The target is an Hpt domain-containing protein from a Gammaproteobacteria bacterium.

Target sequence: MITDTSVVRISADLADLVPRYLNNRQSDLDAARQLLRDGDFYLLAGMAHRIRGSASSYGFVGLDVIAKAIERAAQQRDSADIEHHLQALERFLQNVEVAYV

Starting antibody Fv: VH: EVKLQESGPSLVKPSQTLSLTCSVTGDSIKSAYWSWIRQFPGNRLEYMGFVSISGSTEYNPSLKSRISITRDTSKNQYYLDLNSVTTEDTAVYYCANTSGIYWGQGTTVTVSS VL: DIELTQSPATLSVTPGNSVSISCRASQSIIDIFGRQRLFWYQQKSHESPRLLIKYATTLESGIPSRFSGSGSGTDFTLSINSVETEDLAVYFCQQNLSFPATFGGGTKLEIK

The two are predicted to dock like this:
């Protein structure tokens, strides 16, 4: 049985940076929703691409997967799929718990 | 070609609910964000709110307790309900997409006894 | 809410002359991508608004090149070079950085 909360294990060396990092991702979610309302798929794909890079560097594997999905959907100009994955990003940010290792 | 058309009553009595329909042709309403905007006598425009691709809504705080925006994706329509209207709600009501490229023709609603 | 103040309320112009319409925002409307989230609309009598300029300076497809936008931060201008009689309309600025989106009070352009 798997609970709906997952703990992400992040290097203790990054502990001072992680709260600000995740807060900036909330700002990114808000901006991505605005870009979708604008129909600006090019900037949306670029934003998602940058999130992938930083998520990978921190070790946020789940965030990296979600950002990859957003990037792909934006490249295909698939508004419904983008919205679906933005909801996944929202749930991730609401539920993420970090354990420093 | 995307087209939007408002429909509904032109006269509503104070305290009643104003109900409008926006019919969209030329594209699916499931693929975009759609809004309601009104224009008062004297030209002032007010953004009322929108419905998202997922069906979630955002409303102007000035209208929050009175406004509801809904949609029926099978009819390709979305709707405005504005409760407890007063003469201050007399306006031309527009449906539009959120990027502002497509607008309906507008429908005049007068709130009067 | 972000307030937009347009001036003047009314302009009267002879065809062939140029005009400028001012829009001032109560706070900066630059988004995180560096774009000015300021839009200009034209509304002719008995018509719905028509988008002219997006992101302060970008001409919407199909809009004549005599229309242009400029400005940044809080001060924005719509310019119409060599006004034509068909330009008789009310012009509105709009911001959508912060919800709710808000509009300026409008500028009525009259043709002499």
């Amino acid at each position: 049985m798997i609970t709906d909360t997952s703990v992400v294990r992040i290097s203790a060396d990054l502990a001072d940076l992680v709260p600000r990092y995740l807060n900036n991702r909330q700002s990114d979610l808000d901006a991505a929703r605005q870009l979708l309302r604008d129909g600006d798929f090019y900037l949306l794909a670029g934003m998602a691409h940058r999130i992938r890079g930083s998520a990978s560097s921190y070790g946020f594997v789940g965030l990296d997967v979600i950002a990859k999905a957003i990037e792909r959907a934006a490249q295909q100009r698939d508004s419904a799929d983008i919205e679906h994955h933005l909801q996944a990003l929202e749930r991730f940010l609401q539920n993420v718990e970090v354990a420093y290792v | 070609e995307v087209k939007l058309q408002e429909s509904g009553p032109s006269l509503v009595k104070p305290s009643q609910t104003l109900s409008l329909t926006c019919s969209v042709t030329g594209d699916s309403i499931k693929s975009a964000y759609w809004s309601w905007i009104r224009q008062f006598p004297g030209n002032r425009l007010e953004y009322m709110g929108f419905v998202s691709i997922s069906g979630s809504t955002e409303y102007n705080p000035s209208l929050k307790s009175r406004i509801s925006i809904t949609r029926d994706t099978s009819k390709n329509q979305y709707y405005l309900d504005l409760n407890s209207v007063t003469t201050e709600d007399t306006a031309v009501y527009y449906c539009a997409n959120t990027s502002g490229i497509y607008w309906g023709q507008g429908t005049t609603v007068t709130v009067s006894s | 809410d972000i307030e937009l103040t347009q001036s003047p309320a009314t302009l009267s112009v002879t065809p062939g002359n140029s005009v400028s319409i001012s829009c001032r925002a109560s706070q900066s409307i630059i988004d995180i991508f560096g774009r000015q989230r300021l839009f200009w609309y034209q509304q002719k009598s008995h018509e719905s608004p028509r988008l002219l300029i997006k992101y302060a300076t970008t001409l919407e497809s199909g809009i004549p090149s005599r229309f242009s936008g400029s400005g940044s931060g809080t001060d924005f201008t719509l310019s119409i070079n060599s006004v034509e009689t068909e330009d008789l309309a009310v012009y509105f600025c709009q911001q959508n950085l912060s919800f709710p989106a808000t509009f300026g009070g409008g500028t009525k352009l009259e043709i002499k």

All structures and outcomes described here are computed predictions, and none has been tested experimentally.

## Mutant 1: L:N96Q

L:N96Q is predicted to make the antibody bind the target much worse. (H: and L: mark the heavy and light chains, each numbered sequentially, and unprefixed residues belong to the target.) In CDR-L3, L:N96 only grazes Q34 and D38 on a target helix. Glutamine keeps the amide and adds a methylene, yet the antibody can no longer be placed reliably. The weak original contacts do not explain so large a loss. The starting design remains the current lead.

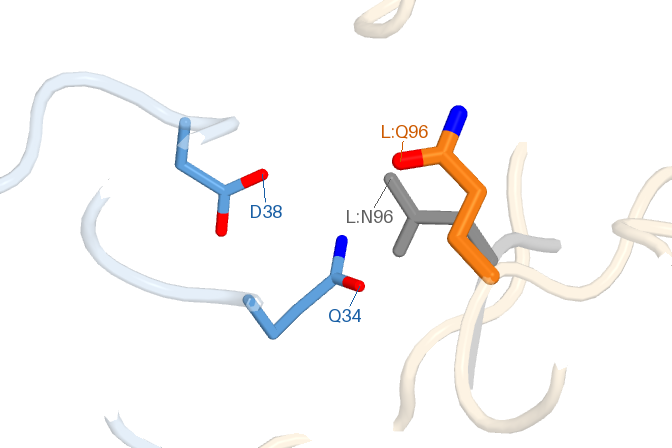
L:N96Q beside Q34 and D38, with the old side chain in gray, the new one in orange and target residues in blue. Here and below, any dashes link polar atoms that lie close in one sampled model; the discussion ignores those that don't recur across predictions.

## Mutant 2: H:I53L + L:F33Y

The H:I53L + L:F33Y change badly hurts predicted binding. H:I53 in CDR-H2 rests against L36, S79, A80 and E83, while L:F33 in CDR-L1 lies on a hydrophobic patch of L35, L43 and M47. The mutant has no dependable pose. A tyrosine hydroxyl may be costly to bury on that patch, or leucine's different branching may fit poorly, but the pair does not let us separate the two. Neither is kept.

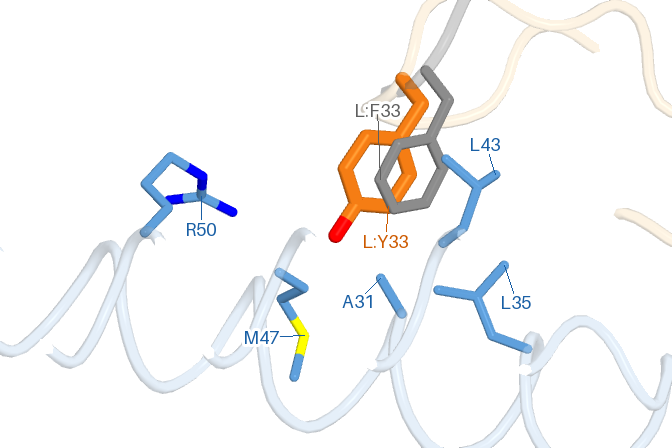
L:F33Y with target residues A31, L35, L43, M47 and R50.

## Mutant 3: L:Y55W

The model suggests that L:Y55W leaves affinity lower than that of the current lead. L:Y55 in CDR-L2 hydrogen-bonds to D38, a natural partner for a phenolic hydroxyl. Tryptophan removes that hydroxyl and brings a larger ring with its donor in a different place. That plausibly spoils the bond, although the new pose is too uncertain to show it. Tyrosine stays.

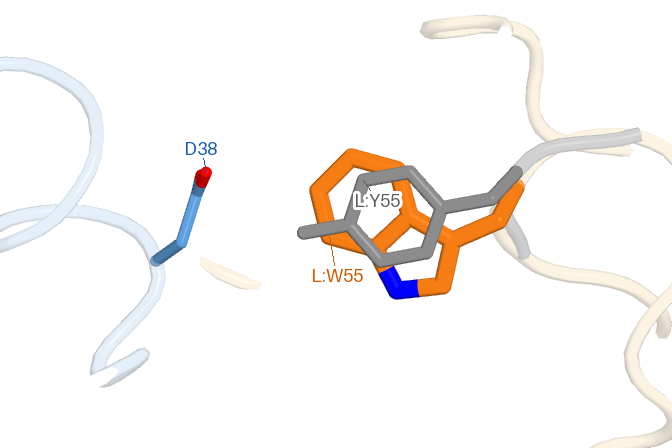
L:Y55W next to target residue D38.

## Mutant 4: L:R37N + L:Y55D

What L:R37N + L:Y55D does to computed binding is weaken it severely. L:R37 in CDR-L1 lies against Q34 and forms a salt bridge with D38, the same carboxylate that L:Y55 engages. The substitutions remove a positive charge and introduce a negative one near that acid, and no convincing complex emerges. Unfavorable electrostatics is a likely cause, though each substitution's share is unknown. Both are dropped.

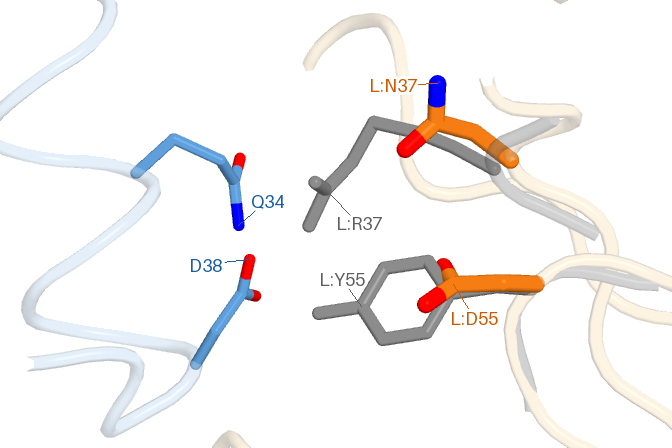
L:R37N + L:Y55D laid onto the earlier design's pose, with Q34 and D38.

## Mutant 5: L:N96R

For the L:N96R mutant, predicted affinity improves. Where asparagine only brushed Q34 and D38, arginine reaches D38 and forms a salt bridge. Its length and positive charge probably supply what the neutral glutamine could not.

The surrounding interface adjusts too. H:S99 gains a backbone-to-backbone hydrogen bond with target R37, H:Y33 settles against E83, and L:Y55 against D38. Meanwhile L:R35 gives up its own bridge to D38, and H:I53 loses contact with L36. This mutant becomes the current lead.

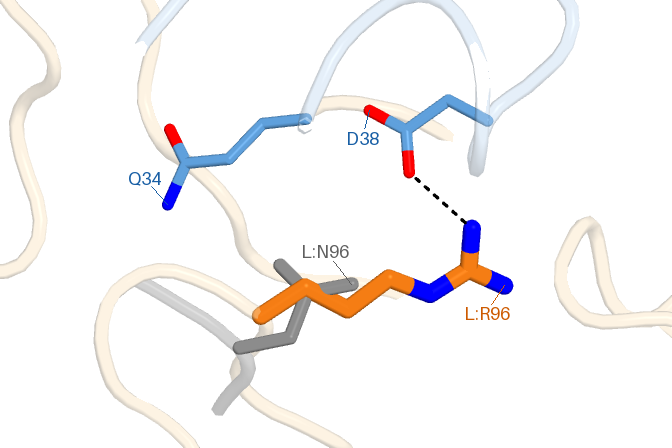
L:N96R with target residues Q34 and D38.

## Mutant 6: H:I53R + L:R37L

H:I53R + L:R37L is expected to make the antibody bind far worse than the current lead. Leucine cannot maintain the salt bridge from L:R37 to D38. Arginine at H:53 might seem a good partner for E83, but it may be too large for the spot where isoleucine meets S79, A80 and E83. With no trustworthy pose, either explanation remains possible, and neither substitution goes forward.

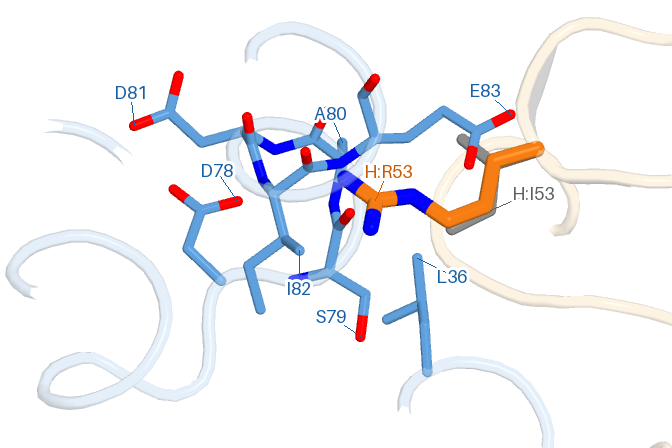
H:I53R laid onto the earlier design's pose, with L36 and the stretch from D78 to E83.

## Mutant 7: H:F50D + L:R96K

The H:F50D + L:R96K change hurts modelled binding. H:F50 in CDR-H2 lies against target R37. Aspartate replaces that packing with a salt bridge, and H:E58 also pairs with R37. Lysine at L:96, however, loses the bridge to D38 and only skims Q34 and D38, so positive charge alone seems insufficient there. L:Y55 also loses its packing against D38 and a hydrogen bond it had to D40. The cost could come from either substitution, and the current lead stands.

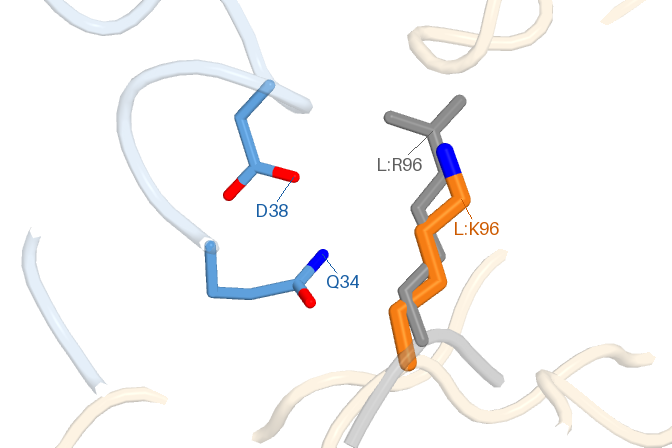
L:R96K with target residues Q34 and D38.

## Mutant 8: H:S52Y

The model puts the affinity of H:S52Y below that of the current lead. This CDR-H2 serine hardly reaches E83, whereas tyrosine packs against it, and the backbone at H:I53 and H:S54 gains hydrogen bonds to the same glutamate. In exchange, the bonds from H:Y33 to E83 and from L:Y55 to D40 disappear. The bulky ring may shift how the antibody sits, outweighing the added local contact. Serine is retained.

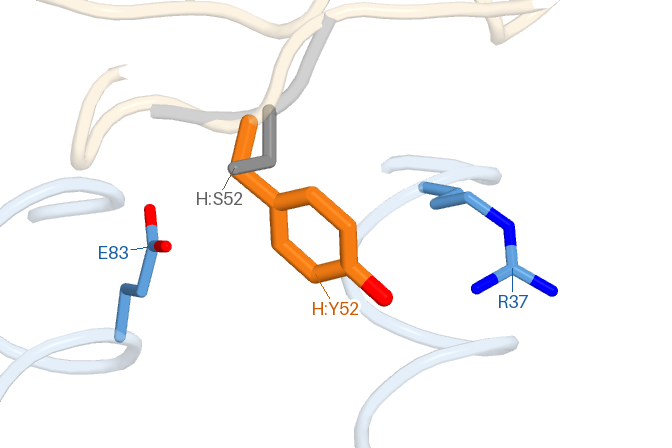
H:S52Y with target residues R37 and E83.

## Mutant 9: H:S99N + L:L97W

The predicted effect of H:S99N + L:L97W is to weaken binding greatly. Both original residues use their main chain: H:S99 in CDR-H3 bonds to the backbone of target R37 while touching D38, and L:L97 in CDR-L3 bonds to Q34. Such bonds require a close approach, which a larger side chain at either site could obstruct. The mutant gives no reliable pose in which to check this, and it is set aside.

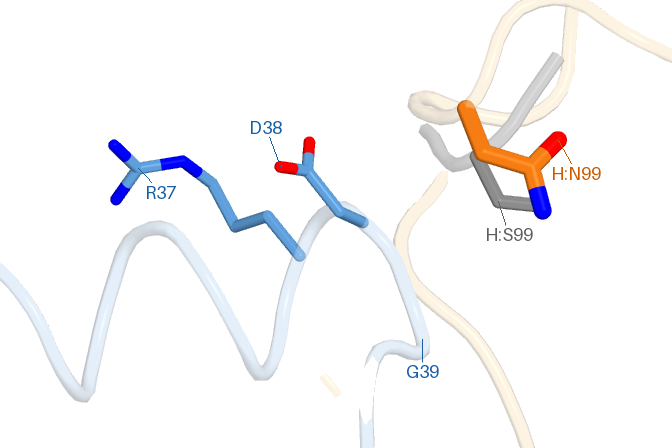
H:S99N with target residues R37, D38 and G39.

## Mutant 10: H:S52T

For the H:S52T mutant, computed affinity holds roughly steady. Threonine keeps the hydroxyl and, like serine, makes only marginal contact with E83. The backbone at H:I53 and H:S54 gains hydrogen bonds to E83, and H:S54 bonds to Q87, while L:Y55 stops packing against D38. An extra methyl seems tolerable where a ring was costly, but the current lead is unchanged.

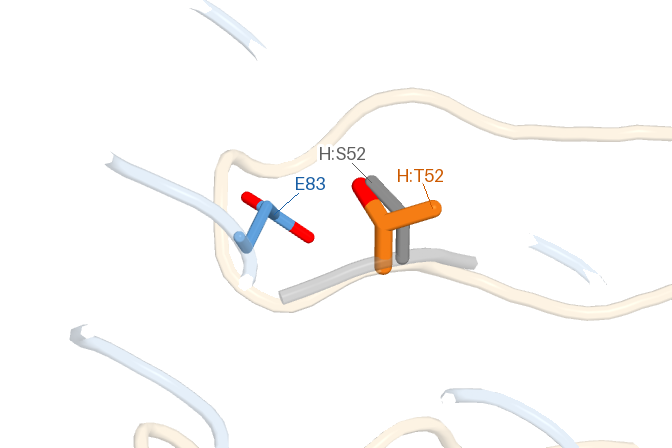
H:S52T beside target residue E83.

## Mutant 11: H:S54L

With H:S54L, the antibody is predicted to bind about as well as before. Leucine gives up serine's side-chain hydrogen bond to E83, but bonds to it through the backbone and packs against both E83 and H84. H:S52 and the H:I53 backbone also bond to E83. Against that, H:I53 no longer packs against E83, and L:Y55 loses its D38 packing and D40 bond. Gains and losses appear to cancel, and the substitution is not adopted.

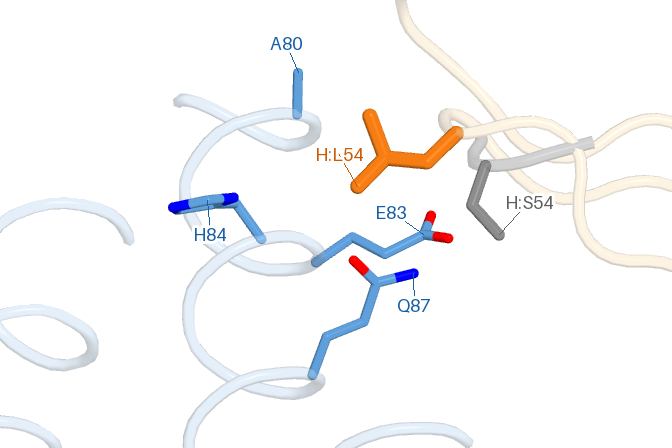
H:S54L with target residues A80, E83, H84 and Q87.

## Mutant 12: H:F50E

The H:F50E change hurts predicted binding. Glutamate keeps contact with target R37 and adds a salt bridge, which looks attractive locally. But H:Y33 lets go of E83, and H:S54 loses its hydrogen bond there. Both acids tried at H:50 thus pair with R37 in mutants that fare worse. Perhaps the ion pair does not repay the cost of desolvation, or the ring better supports the neighboring loops. Phenylalanine stays.

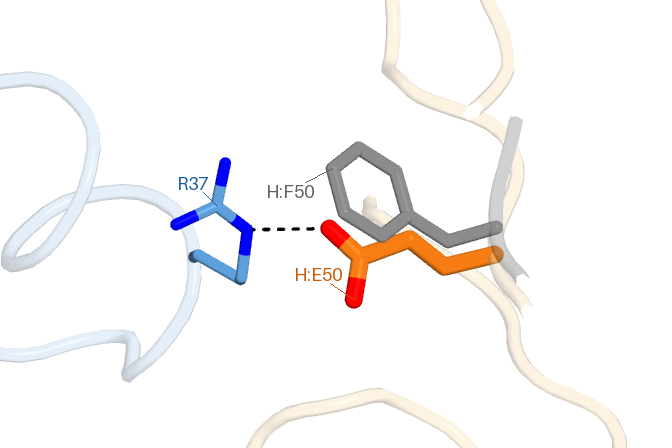
H:F50E beside target residue R37.

## Mutant 13: H:I53A + L:Q36S

The model suggests that H:I53A + L:Q36S leaves affinity much higher than before. Alanine still touches S79 and A80, and its backbone hydrogen-bonds to E83 in place of isoleucine's packing there. H:S52 and the H:S54 backbone also gain bonds to E83, and the H:S31 backbone to S79, while L:R35 loses contact with L43.

A smaller side chain may let CDR-H2 seat more comfortably on this helix, since similar bonds brought no benefit with isoleucine present. Neither residue at L:36 touches the target consistently, but an indirect effect through CDR-L1 is possible, so the credit belongs to the pair. Both enter the current lead.

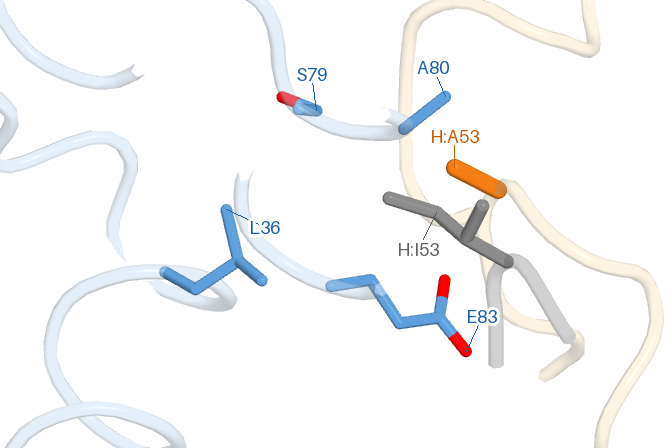
H:I53A with target residues L36, S79, A80 and E83.

## Mutant 14: H:S52T

What H:S52T does to predicted binding in this new background is leave it essentially as is. H:S52 now hydrogen-bonds to E83, and threonine preserves that bond while adding some packing. Next door, H:A53 loses contact with S79. Either small hydroxyl side chain seems to serve, and the current lead keeps serine.

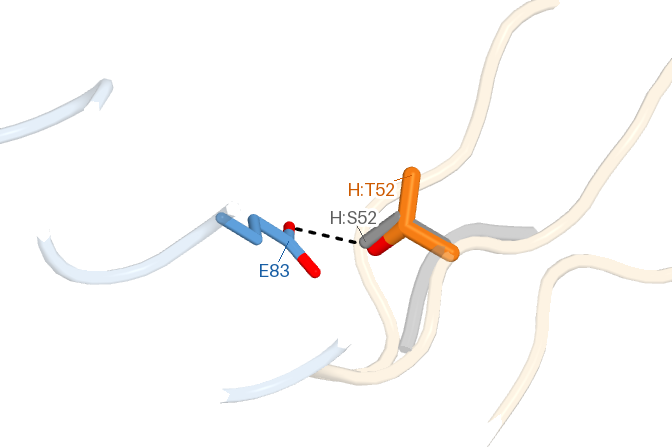
H:S52T with target residue E83.

## Mutant 15: H:Y33L + H:S54L

For the H:Y33L + H:S54L mutant, modelled affinity improves. H:Y33 in CDR-H1 touched L36, R37 and E83 and hydrogen-bonded to E83, whereas leucine keeps only the hydrophobic contact with L36. At H:54, leucine loses the hydroxyl bond to E83, retains the backbone bond and spreads across A80, E83 and H84.

With CDR-H2 already holding E83, the tyrosine hydroxyl may be dispensable. H:S54L alone was neutral, but in an earlier background, so the gain cannot be assigned to either substitution. The pair is carried into the current lead.

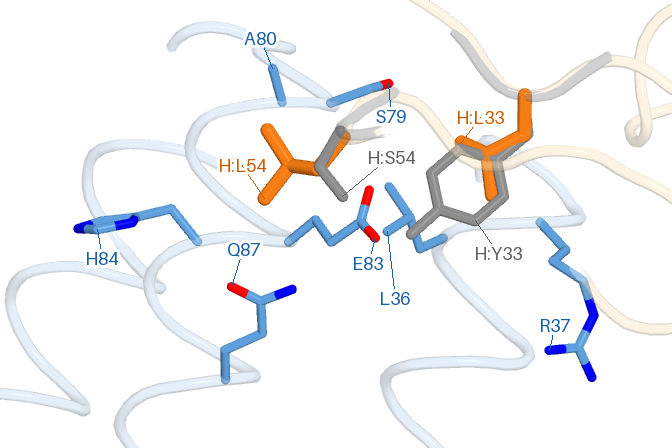
H:Y33L + H:S54L with target residues L36, R37, S79, A80, E83, H84 and Q87.

## Mutant 16: H:S52P + H:L54F

H:S52P + H:L54F is predicted to make the antibody bind much worse. Proline loses serine's hydrogen bond and scarcely contacts E83, and H:A53 comes away from S79. Phenylalanine keeps leucine's contacts and extends to Q87. The missing hydroxyl and constrained backbone make proline the likelier cause, though the larger ring could also contribute. Neither is kept.

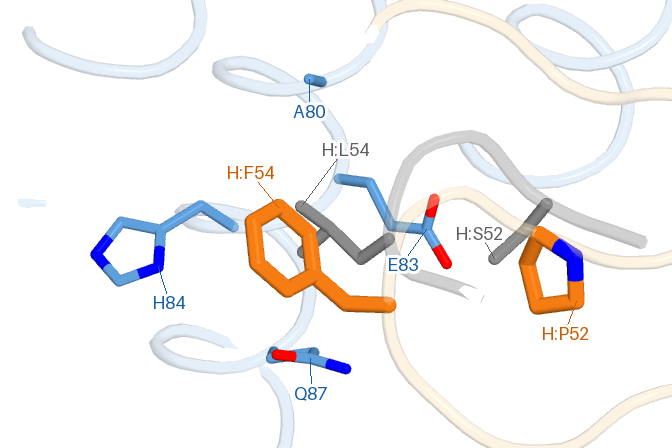
H:S52P + H:L54F with target residues A80, E83, H84 and Q87.

## The final design

The best design overall is mutant 15, which carries H:Y33L + H:I53A + H:S54L + L:Q36S + L:N96R. It is predicted to bind far better than the starting antibody, and its interface is modelled with confidence.

Final sequence: VH: EVKLQESGPSLVKPSQTLSLTCSVTGDSIKSALWSWIRQFPGNRLEYMGFVSALGSTEYNPSLKSRISITRDTSKNQYYLDLNSVTTEDTAVYYCANTSGIYWGQGTTVTVSS VL: DIELTQSPATLSVTPGNSVSISCRASQSIIDIFGRSRLFWYQQKSHESPRLLIKYATTLESGIPSRFSGSGSGTDFTLSINSVETEDLAVYFCQQRLSFPATFGGGTKLEIK

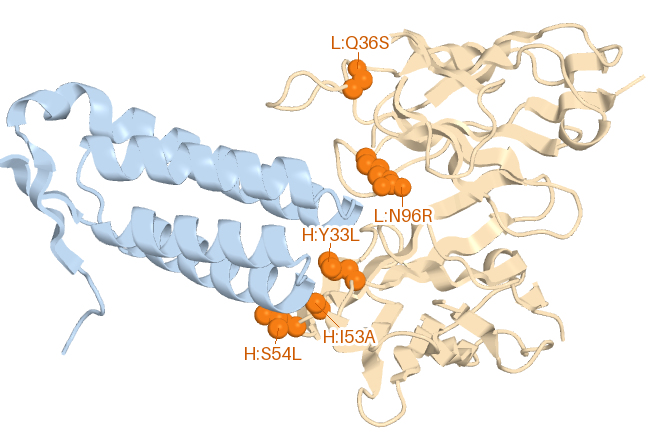
The whole final complex, with the target in pale blue, the antibody in pale orange and the side chains that differ from the start as orange spheres.

## What this target wants from a binder

Around the acidic D38 and D40, the predictions favor arginines and hydrogen-bond donors. L:R37 and L:R96 bridge to D38, L:R35 bridges to D40, and L:Y55 bonds to both. Nearby, the nonpolar ring of L:F33 covers A31, L35, L43 and M47. Target R37 is held by aromatic packing from H:F50 and by bonds to its backbone from H:T98 and H:S99.

Along the helix from S79 to H84, the predictions favor a closely seated CDR-H2 that holds E83 through its backbone and a small hydroxyl side chain at H:52. The best combination has alanine at H:53, leucine at H:54 across A80, E83 and H84, and leucine at H:33 against L36.

Single substitutions argue against glutamine at L:96, tryptophan at L:55, tyrosine at H:52 and glutamate at H:50. Paired ones warn, less specifically, against removing the arginines around D38 or placing an acid there, adding polarity at L:33, enlarging H:53, H:99 or L:97, and putting proline at H:52. A new salt bridge or extra packing does not by itself raise predicted affinity, and each has to be weighed against what the antibody gives up around D38, D40 and E83.